The target was a HEAT repeat protein from Sphingomonadaceae: MFEDEIVEKLRRLEVTDCHQERNSLALELSDTKDPRLFDSLVRLIQRPELLNNRGTLLYCLENYDCSSIVDLLVHLVETGNFEVSAAAEIILDEQRLRQP

The starting binder was a nanobody (VHH): EVQLVESGGGVVQPGGSLRLSCAASGFTFSLRTMYWYRQAAGIERELIASITMGGRTNYVKSVKGRFTISRDNSENTMYLQMNSLRAEDTGLYYCAKLTREALGALINGEPPLFYWGQGTLVTVSS

The predicted pose of the binder on its target:
Amino acid sequence: MFEDEIVEKLRRLEVTDCHQERNSLALELSDTKDPRLFDSLVRLIQRPELLNNRGTLLYCLENYDCSSIVDLLVHLVETGNFEVSAAAEIILDEQRLRQP
Amino acid sequence: EVQLVESGGGVVQPGGSLRLSCAASGFTFSLRTMYWYRQAAGIERELIASITMGGRTNYVKSVKGRFTISRDNSENTMYLQMNSLRAEDTGLYYCAKLTREALGALINGEPPLFYWGQGTLVTVSS
Repeated sequence: MFEDEIVEKLRRLEVTDCHQERNSLALELSDTKDPRLFDSLVRLIQRPELLNNRGTLLYCLENYDCSSIVDLLVHLVETGNFEVSAAAEIILDEQRLRQP
Repeated sequence: EVQLVESGGGVVQPGGSLRLSCAASGFTFSLRTMYWYRQAAGIERELIASITMGGRTNYVKSVKGRFTISRDNSENTMYLQMNSLRAEDTGLYYCAKLTREALGALINGEPPLFYWGQGTLVTVSS
């Protein structure tokens, strides 16, 4: 995927109102391992209007070091639906991110 | 390797109580949501209760108010306190934990993948 294509997909990811398009863009961008996707994903999973449509976004975060967002992930485990909660807890467990 | 071992099943009369235990090993128990499922003869396993790492509980309608899920992270053990038991509660009771691959299955619209225990039999009969 070329740089211009990545930049346009990152822009579209942040603005689309379609859950299916957002999830598809996140998955495509996740394959590139582009570090800019991490910041976009963290912003998106904090949008309450997405509600239970954040599971794919959390799945994409698995590819990144999530040590800076432990409190956010713990919050999502406790407040999300089955998919969101499962995704957040898997990240915490696999990356060994827990409070003493 | 992930191991889940249920215990505490038995024969009890309607209105009675039982406490089930699930001893867990092979993973970081304190970071994982744990589940109780049950299976009556001839039907699919059904979710009955779950408890998150922070202690948030969820129950299906048929057991809410009668069953209590709990966990002791220092003992790597989950419990199911079952009160006011009824004949329809008869079945095999399983503890369960999501696999690492479960998230990939879920985002594709597939059933979640679990590690399962061997089950403990609960029989409610007069």

The site was mostly helical, with a hydrophobic patch (target Tyr59, Phe82, Ala86, Ala87, Ile90), several acidic side chains (Glu62, Glu78, Glu89, Asp93, Glu94) and a C-terminal tail (Arg98 to Pro100). Numbering is sequential along each chain and follows no antibody scheme.

All structures and shifts in binding described here were predicted by computation, and none was observed experimentally. Each mutant was made from, and compared with, the best design so far, called the incumbent.

## Mutant 1: L98F

Leu98, in the binder's CDR3, rested against target Phe82 and Ala86. Replacing it with phenylalanine lowered predicted affinity. The mutant could not be placed reliably on the target, so it is only a guess that the ring was too bulky for the space.

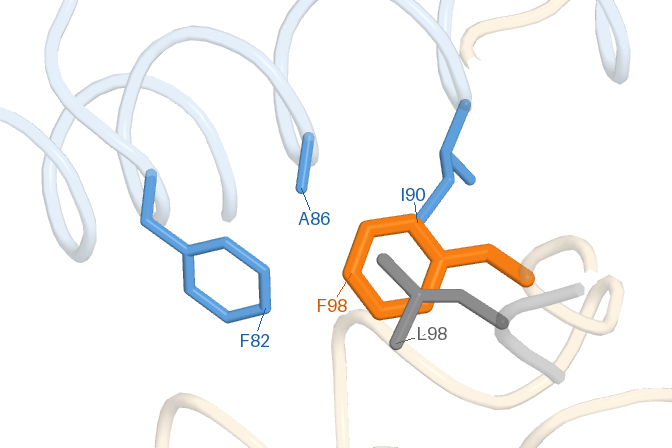
L98F beside target Phe82, Ala86 and Ile90, with the old side chain in gray, the new one in orange and target residues in blue. Throughout, dashed lines are the polar contacts of just the one model drawn; the text counts only contacts that most of the models share.

## Mutant 2: R32F

In CDR1, Arg32 formed salt bridges with target Glu89 and Asp93. Phenylalanine here made a better predicted binder, and R32F was carried forward.

The ring lay against the same acidic residues, while binder Arg100 gained a salt bridge to Asp93. Exposed salt bridges often contribute little once the cost of shedding water is paid, so a flat nonpolar surface against these side chains may have been worth more.

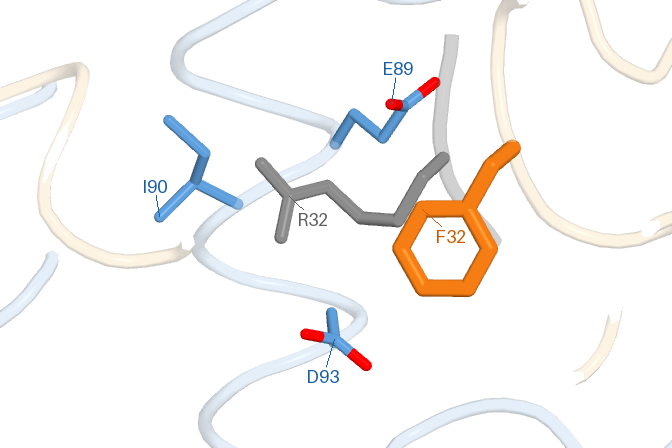
R32F with target Glu89, Ile90 and Asp93.

## Mutant 3: F32H and Y35F

Binder Phe32, lying on target Glu89 and Asp93, became histidine, and binder Tyr35, against target Phe82, lost its hydroxyl. Predicted affinity was lower.

His32 hydrogen-bonded to Asp93 but no longer touched Glu89, and binder Arg100 lost its bridge to Asp93. Phe35 kept the Phe82 contact. That points toward position 32 as the cause, although the changes were not separated.

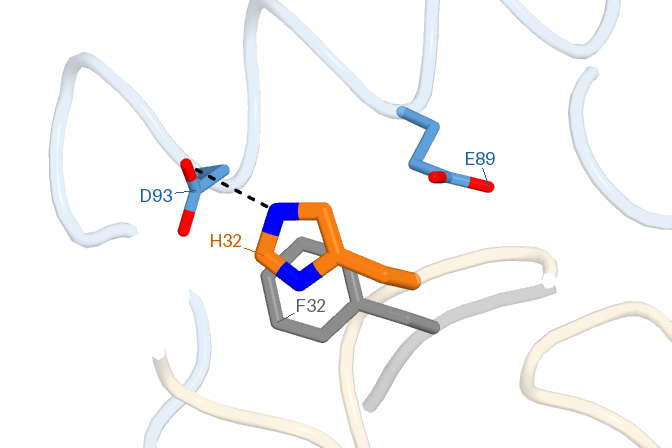
F32H next to target Glu89 and Asp93.

## Mutant 4: F32R and I107A

This mutant swapped the ring on target Glu89 and Asp93 back to arginine and shortened CDR3 Ile107, which touched target Gly55, Thr56 and Tyr59. It was a poorer predicted binder.

Arg32 recovered its salt bridges, binder Arg100 lost its own to Asp93, and Ala107 reached only Tyr59. From this pair alone, either change could have been responsible.

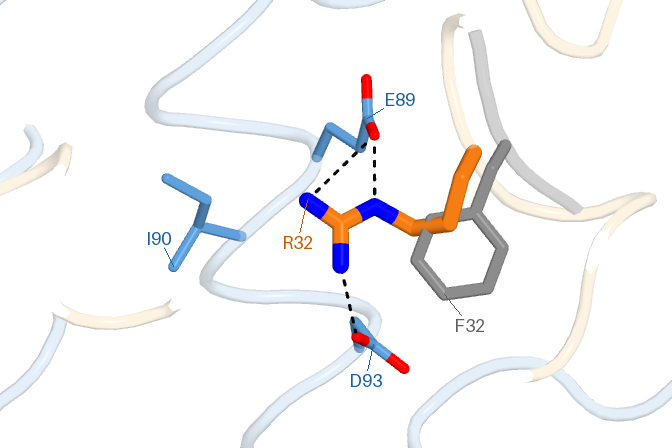
F32R among target Glu89, Ile90 and Asp93.

## Mutant 5: M53E and R56K

Both changes were in CDR2. Met53 sat against target Val74, Val77 and Arg98, while Arg56 touched target Glu78 and Thr79 and hydrogen-bonded to the backbone of Val77, Glu78 and Gly80. Together the changes lowered predicted affinity.

Glu53 formed a salt bridge with Arg98, but gave up the valines and brought a negative charge close to Glu78. Lys56 kept its backbone bond only to Glu78. Lost hydrophobic contact, repulsion and lysine's more limited hydrogen bonding could all have contributed.

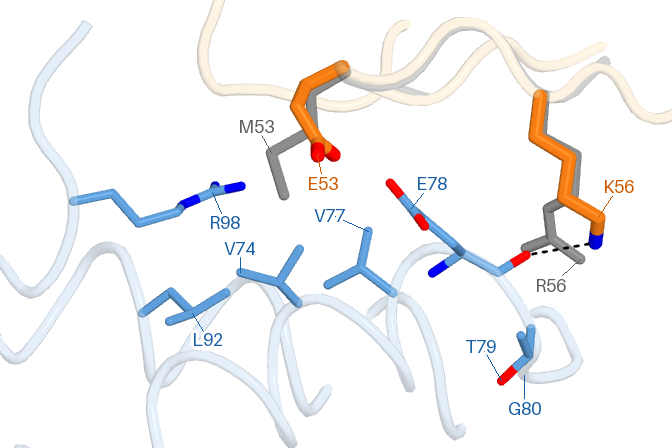
M53E and R56K with target residues including Val74, Val77, Glu78 and Arg98.

## Mutant 6: F32Y and A105N

Binder Phe32, on target Glu89 and Asp93, gained a hydroxyl, and CDR3 Ala105, which had no consistent target contact, became asparagine. The result was a poorer predicted binder.

Tyr32 kept the ring's contacts and added a hydrogen bond to Asp93, while Asn105 found no lasting partner. These contacts do not explain the drop. A cost of desolvating the hydroxyl or an effect of asparagine on loop shape is possible.

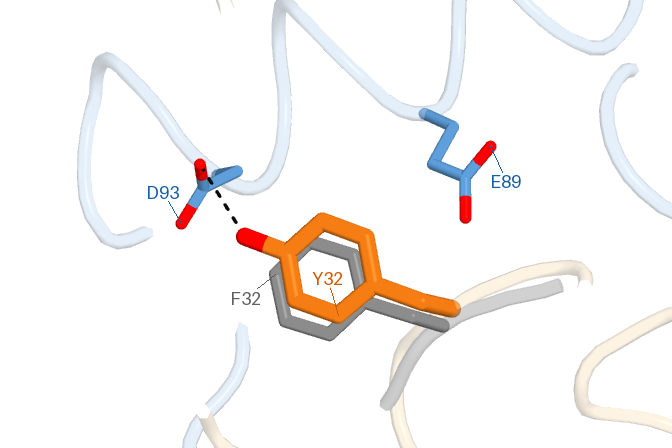
F32Y against target Glu89 and Asp93.

## Mutant 7: F114Y

Phe114, near the end of CDR3, leaned on target Phe82. With tyrosine there, predicted affinity was essentially unchanged, and the incumbent stayed. Tyr114 only grazed Phe82, which suggests that close contact from this position was dispensable.

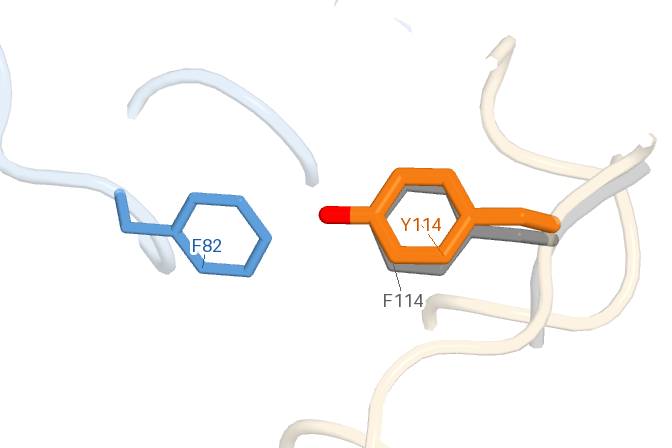
F114Y beside target Phe82.

## Mutant 8: A102S and I107A

In CDR3, Ala102 just brushed target Ile90, and Ile107 covered target Gly55, Thr56 and Tyr59. Changing them to serine and alanine gave higher predicted affinity, and both changes joined R32F in the incumbent.

Ser102 still hardly reached Ile90, and Ala107 retained only Tyr59, so the contacts offer no explanation for the gain. Serine may have suited a partly exposed position, or the smaller residue at 107 may have let the loop settle. Neither change was tested alone.

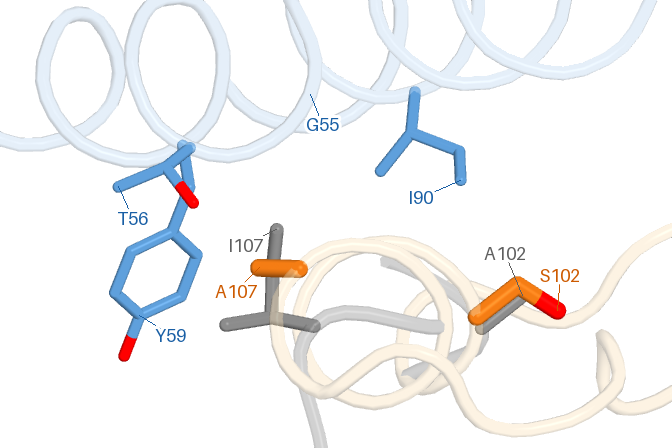
I107A and A102S with target Gly55, Thr56, Tyr59 and Ile90.

## Mutant 9: T28I

CDR1 Thr28 touched Pro100 at the tip of the target's tail. The isoleucine mutant was an equivalent predicted binder and was not kept. Ile28 touched the same proline, so extra hydrophobicity apparently offered little at this edge of the site.

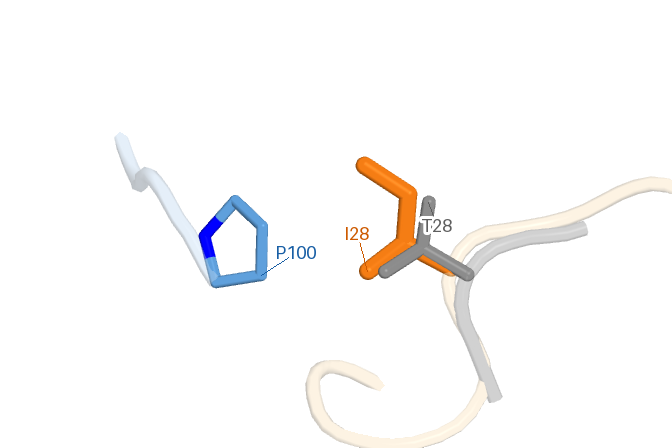
T28I next to target Pro100.

## Mutant 10: T28I and F32R

Binder Thr28, by target Pro100, again became isoleucine, while arginine replaced binder Phe32 on target Glu89 and Asp93. Predicted affinity was far lower.

Arg32 bridged to both acids and touched target Ile90. Ile28 now met target Arg96 and made a backbone hydrogen bond to Asp93, and binder Leu106 reached target Phe82. However, binder Leu31 lost target Pro100, binder Met53 lost target Arg98, and binder Arg100 lost its bridge to Asp93. The fit against the tail seems to have been rearranged.

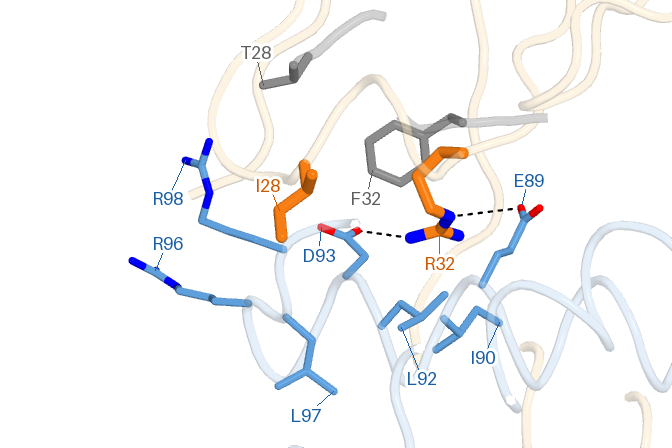
F32R and T28I with target residues including Glu89, Asp93, Arg96 and Arg98.

## Mutant 11: F32R

Here the only change was arginine in place of the ring lying on target Glu89 and Asp93. This was a much poorer predicted binder.

Arg32 again formed its salt bridges, and the same contacts of binder Leu31, Met53 and Arg100 disappeared. New ones, from Met53 to target Leu92, Arg100 to target Glu62 and binder Leu106 to target Phe82, evidently did not compensate. F32R was therefore enough to produce a loss like the previous one without T28I, perhaps by disturbing its neighbors' interactions.

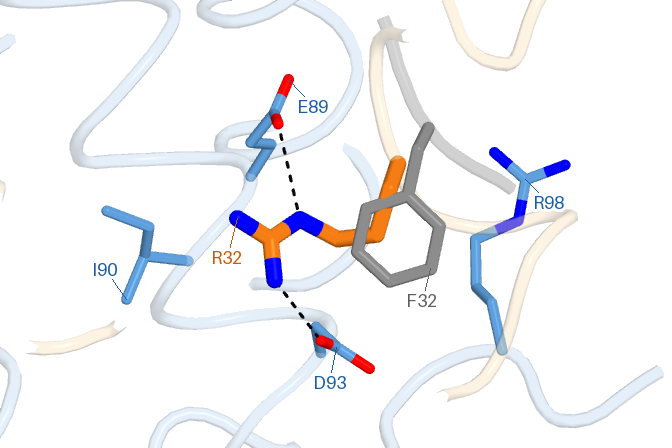
F32R with target Glu89, Ile90, Asp93 and Arg98.

## Mutant 12: S102F

CDR3 Ser102, in marginal contact with target Ile90, became phenylalanine. Predicted affinity fell.

The ring spread across target Phe82, Glu83, Ala86, Ala87 and Ile90, while binder Met53 gained target Val74 and binder Leu106 gained target Gly55. Added contact does not account for a loss, but fitting a large ring here may have strained the loop or shielded Glu83 from water.

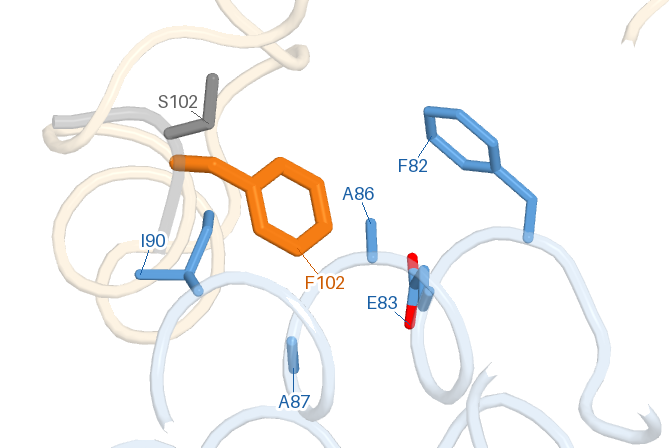
S102F among target Phe82, Glu83, Ala86, Ala87 and Ile90.

## Mutant 13: F114Y

Binder Phe114, still against target Phe82, was changed to tyrosine again, now alongside Ser102 and Ala107. This time predicted affinity was higher, and the mutant became the incumbent.

Tyr114 made only glancing contact with Phe82, as before, but binder Leu106 now settled against that ring. The benefit may have been indirect, through the arrangement of CDR3. A change that was neutral in one background had become useful in another.

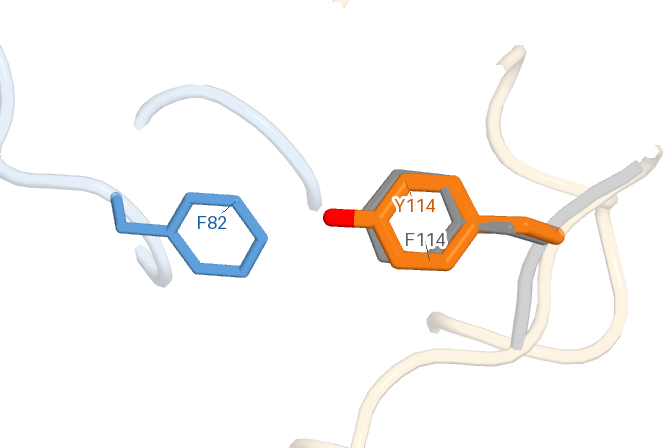
F114Y and target Phe82.

## Mutant 14: F32R and T33S

Binder Phe32, on target Glu89 and Asp93, became arginine. Its neighbor Thr33, which hydrogen-bonded to Glu89 through both backbone and side chain, became serine. The pair made a poorer predicted binder.

Ser33 preserved those bonds, Arg32 bridged to both acids, and binder Arg100 gained a bridge to target Glu94. Binder Leu31 lost its backbone bond to target Arg98, binder Met53 lost contact with that residue, and binder Thr52 no longer nestled against target Glu78. Arg32 was the likely cause, given its effect alone. Arg100 kept its bridge to Asp93 here, so competition for that acid cannot be the whole explanation.

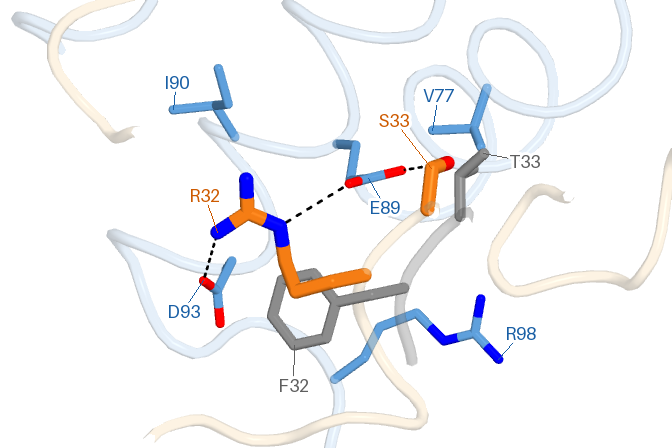
F32R and T33S with target Val77, Glu89, Ile90, Asp93 and Arg98.

## Mutant 15: L31N and L103P

CDR1 Leu31 lay along target Arg98, Gln99 and Pro100, with a backbone hydrogen bond to Arg98. CDR3 Leu103 sat among target Tyr59, Glu62, Ala87 and Ile90. With asparagine and proline in their places, predicted affinity dropped sharply.

No dependable binding geometry emerged. Asparagine is shorter on nonpolar surface than leucine, and proline both shortens the side chain and constrains the backbone, so either could have removed an anchor.

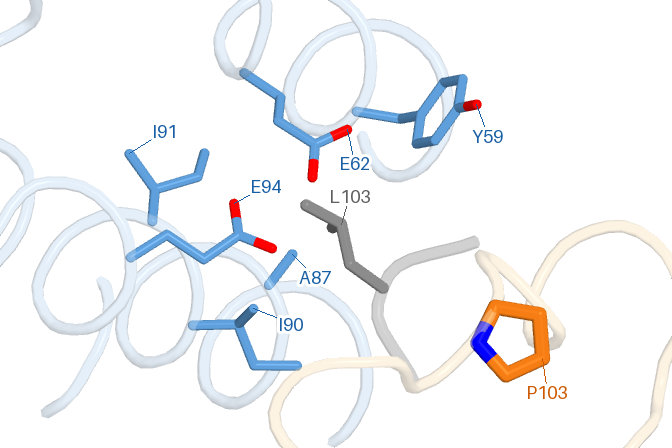
L103P, laid onto the earlier design's pose, with target residues including Tyr59, Glu62, Ala87 and Ile90.

## Mutant 16: L103I

Binder Leu103, among target Tyr59, Glu62, Ala87 and Ile90, was exchanged for its isomer. Predicted affinity stayed about level, and the incumbent was retained.

Ile103 kept those neighbors and added target Ile91. Elsewhere, binder Arg56 gained a hydrogen bond to the backbone of target Val77, and binder Thr52 lost its packing against target Glu78. The pocket seemed to accept either branching pattern at this size.

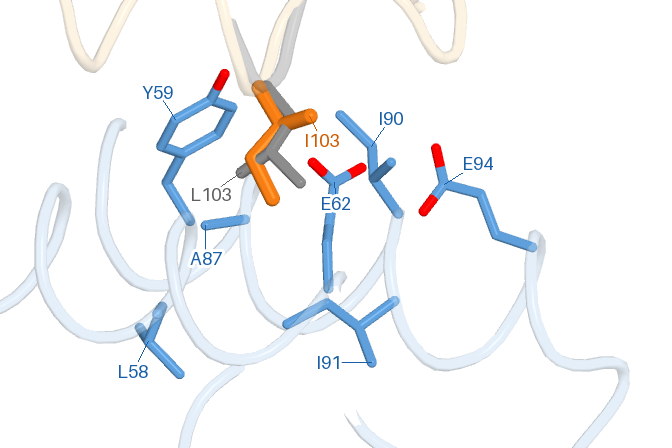
L103I with target residues including Tyr59, Glu62, Ala87, Ile90 and Ile91.

## Mutant 17: L31W and L103W

Tryptophan replaced both binder Leu31, on the target's tail, and binder Leu103, in the pocket by target Tyr59 and Ile90. The mutant was a far poorer predicted binder.

Its position on the target was too uncertain to assign contacts. An indole may have been too large for the pocket at 103, but the change at 31 could also have been responsible.

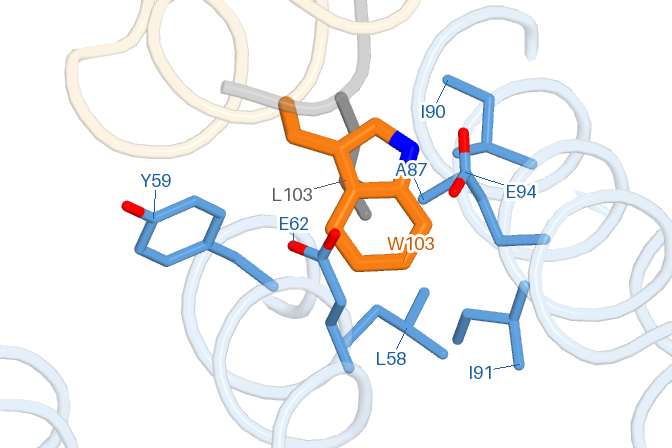
L103W with target residues including Leu58, Tyr59, Glu62, Ile90 and Ile91.

## Mutant 18: Y35P

Binder Tyr35, which met target Phe82 from the end of CDR1, became proline. Predicted affinity was much lower, and the modelling did not settle on a credible complex. Proline removes both the aromatic ring and a backbone hydrogen-bond donor from what is normally a beta strand, so it may have harmed the nanobody's fold as well as the interface.

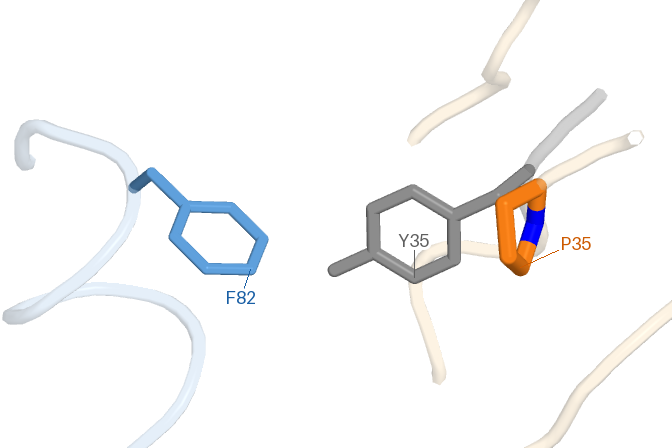
Y35P beside target Phe82.

## The final design and what the predictions favored

The best design overall was mutant 13, carrying R32F, A102S, I107A and F114Y: EVQLVESGGGVVQPGGSLRLSCAASGFTFSLFTMYWYRQAAGIERELIASITMGGRTNYVKSVKGRFTISRDNSENTMYLQMNSLRAEDTGLYYCAKLTRESLGALANGEPPLYYWGQGTLVTVSS

It was a far better predicted binder than the starting nanobody, although confidence in its modelled interface was only moderate.

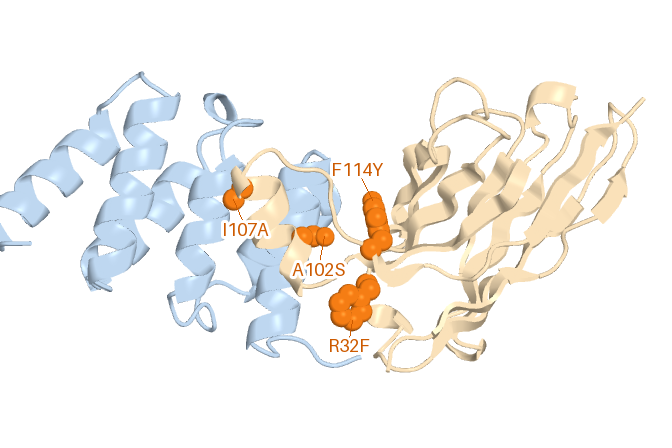
The whole final complex, with the target in pale blue, the binder in pale orange and the side chains that differ from the start as orange spheres.

The clearest preference was for phenylalanine at binder position 32, against target Glu89 and Asp93. Arginine lowered predicted affinity despite its complementary charge, and histidine and tyrosine also fell short, though each was tried only with a second change. The favored design met the target's acids from other positions: Thr33 bonded to Glu89, Arg100 to Asp93, and Thr52, Gly54 and Arg56 to Glu78.

The predictions also favored medium-sized hydrophobic side chains on the binder: Leu31 on the target's tail, Met53 on target Val74 and Val77, Leu98 on target Ala86, and leucine or isoleucine at 103 between target Tyr59 and Ile90. Binder Tyr35, Leu106 and Pro112 surrounded target Phe82. Small residues at 102 and 107 helped as a pair, and Tyr114 helped only once they were present.

The single changes to avoid, by these predictions, were arginine at 32, phenylalanine at 98 or 102, and proline at 35. Paired changes also cast doubt on an acid at 53 near target Glu78, lysine at 56, asparagine or tryptophan at 31, and proline or tryptophan at 103.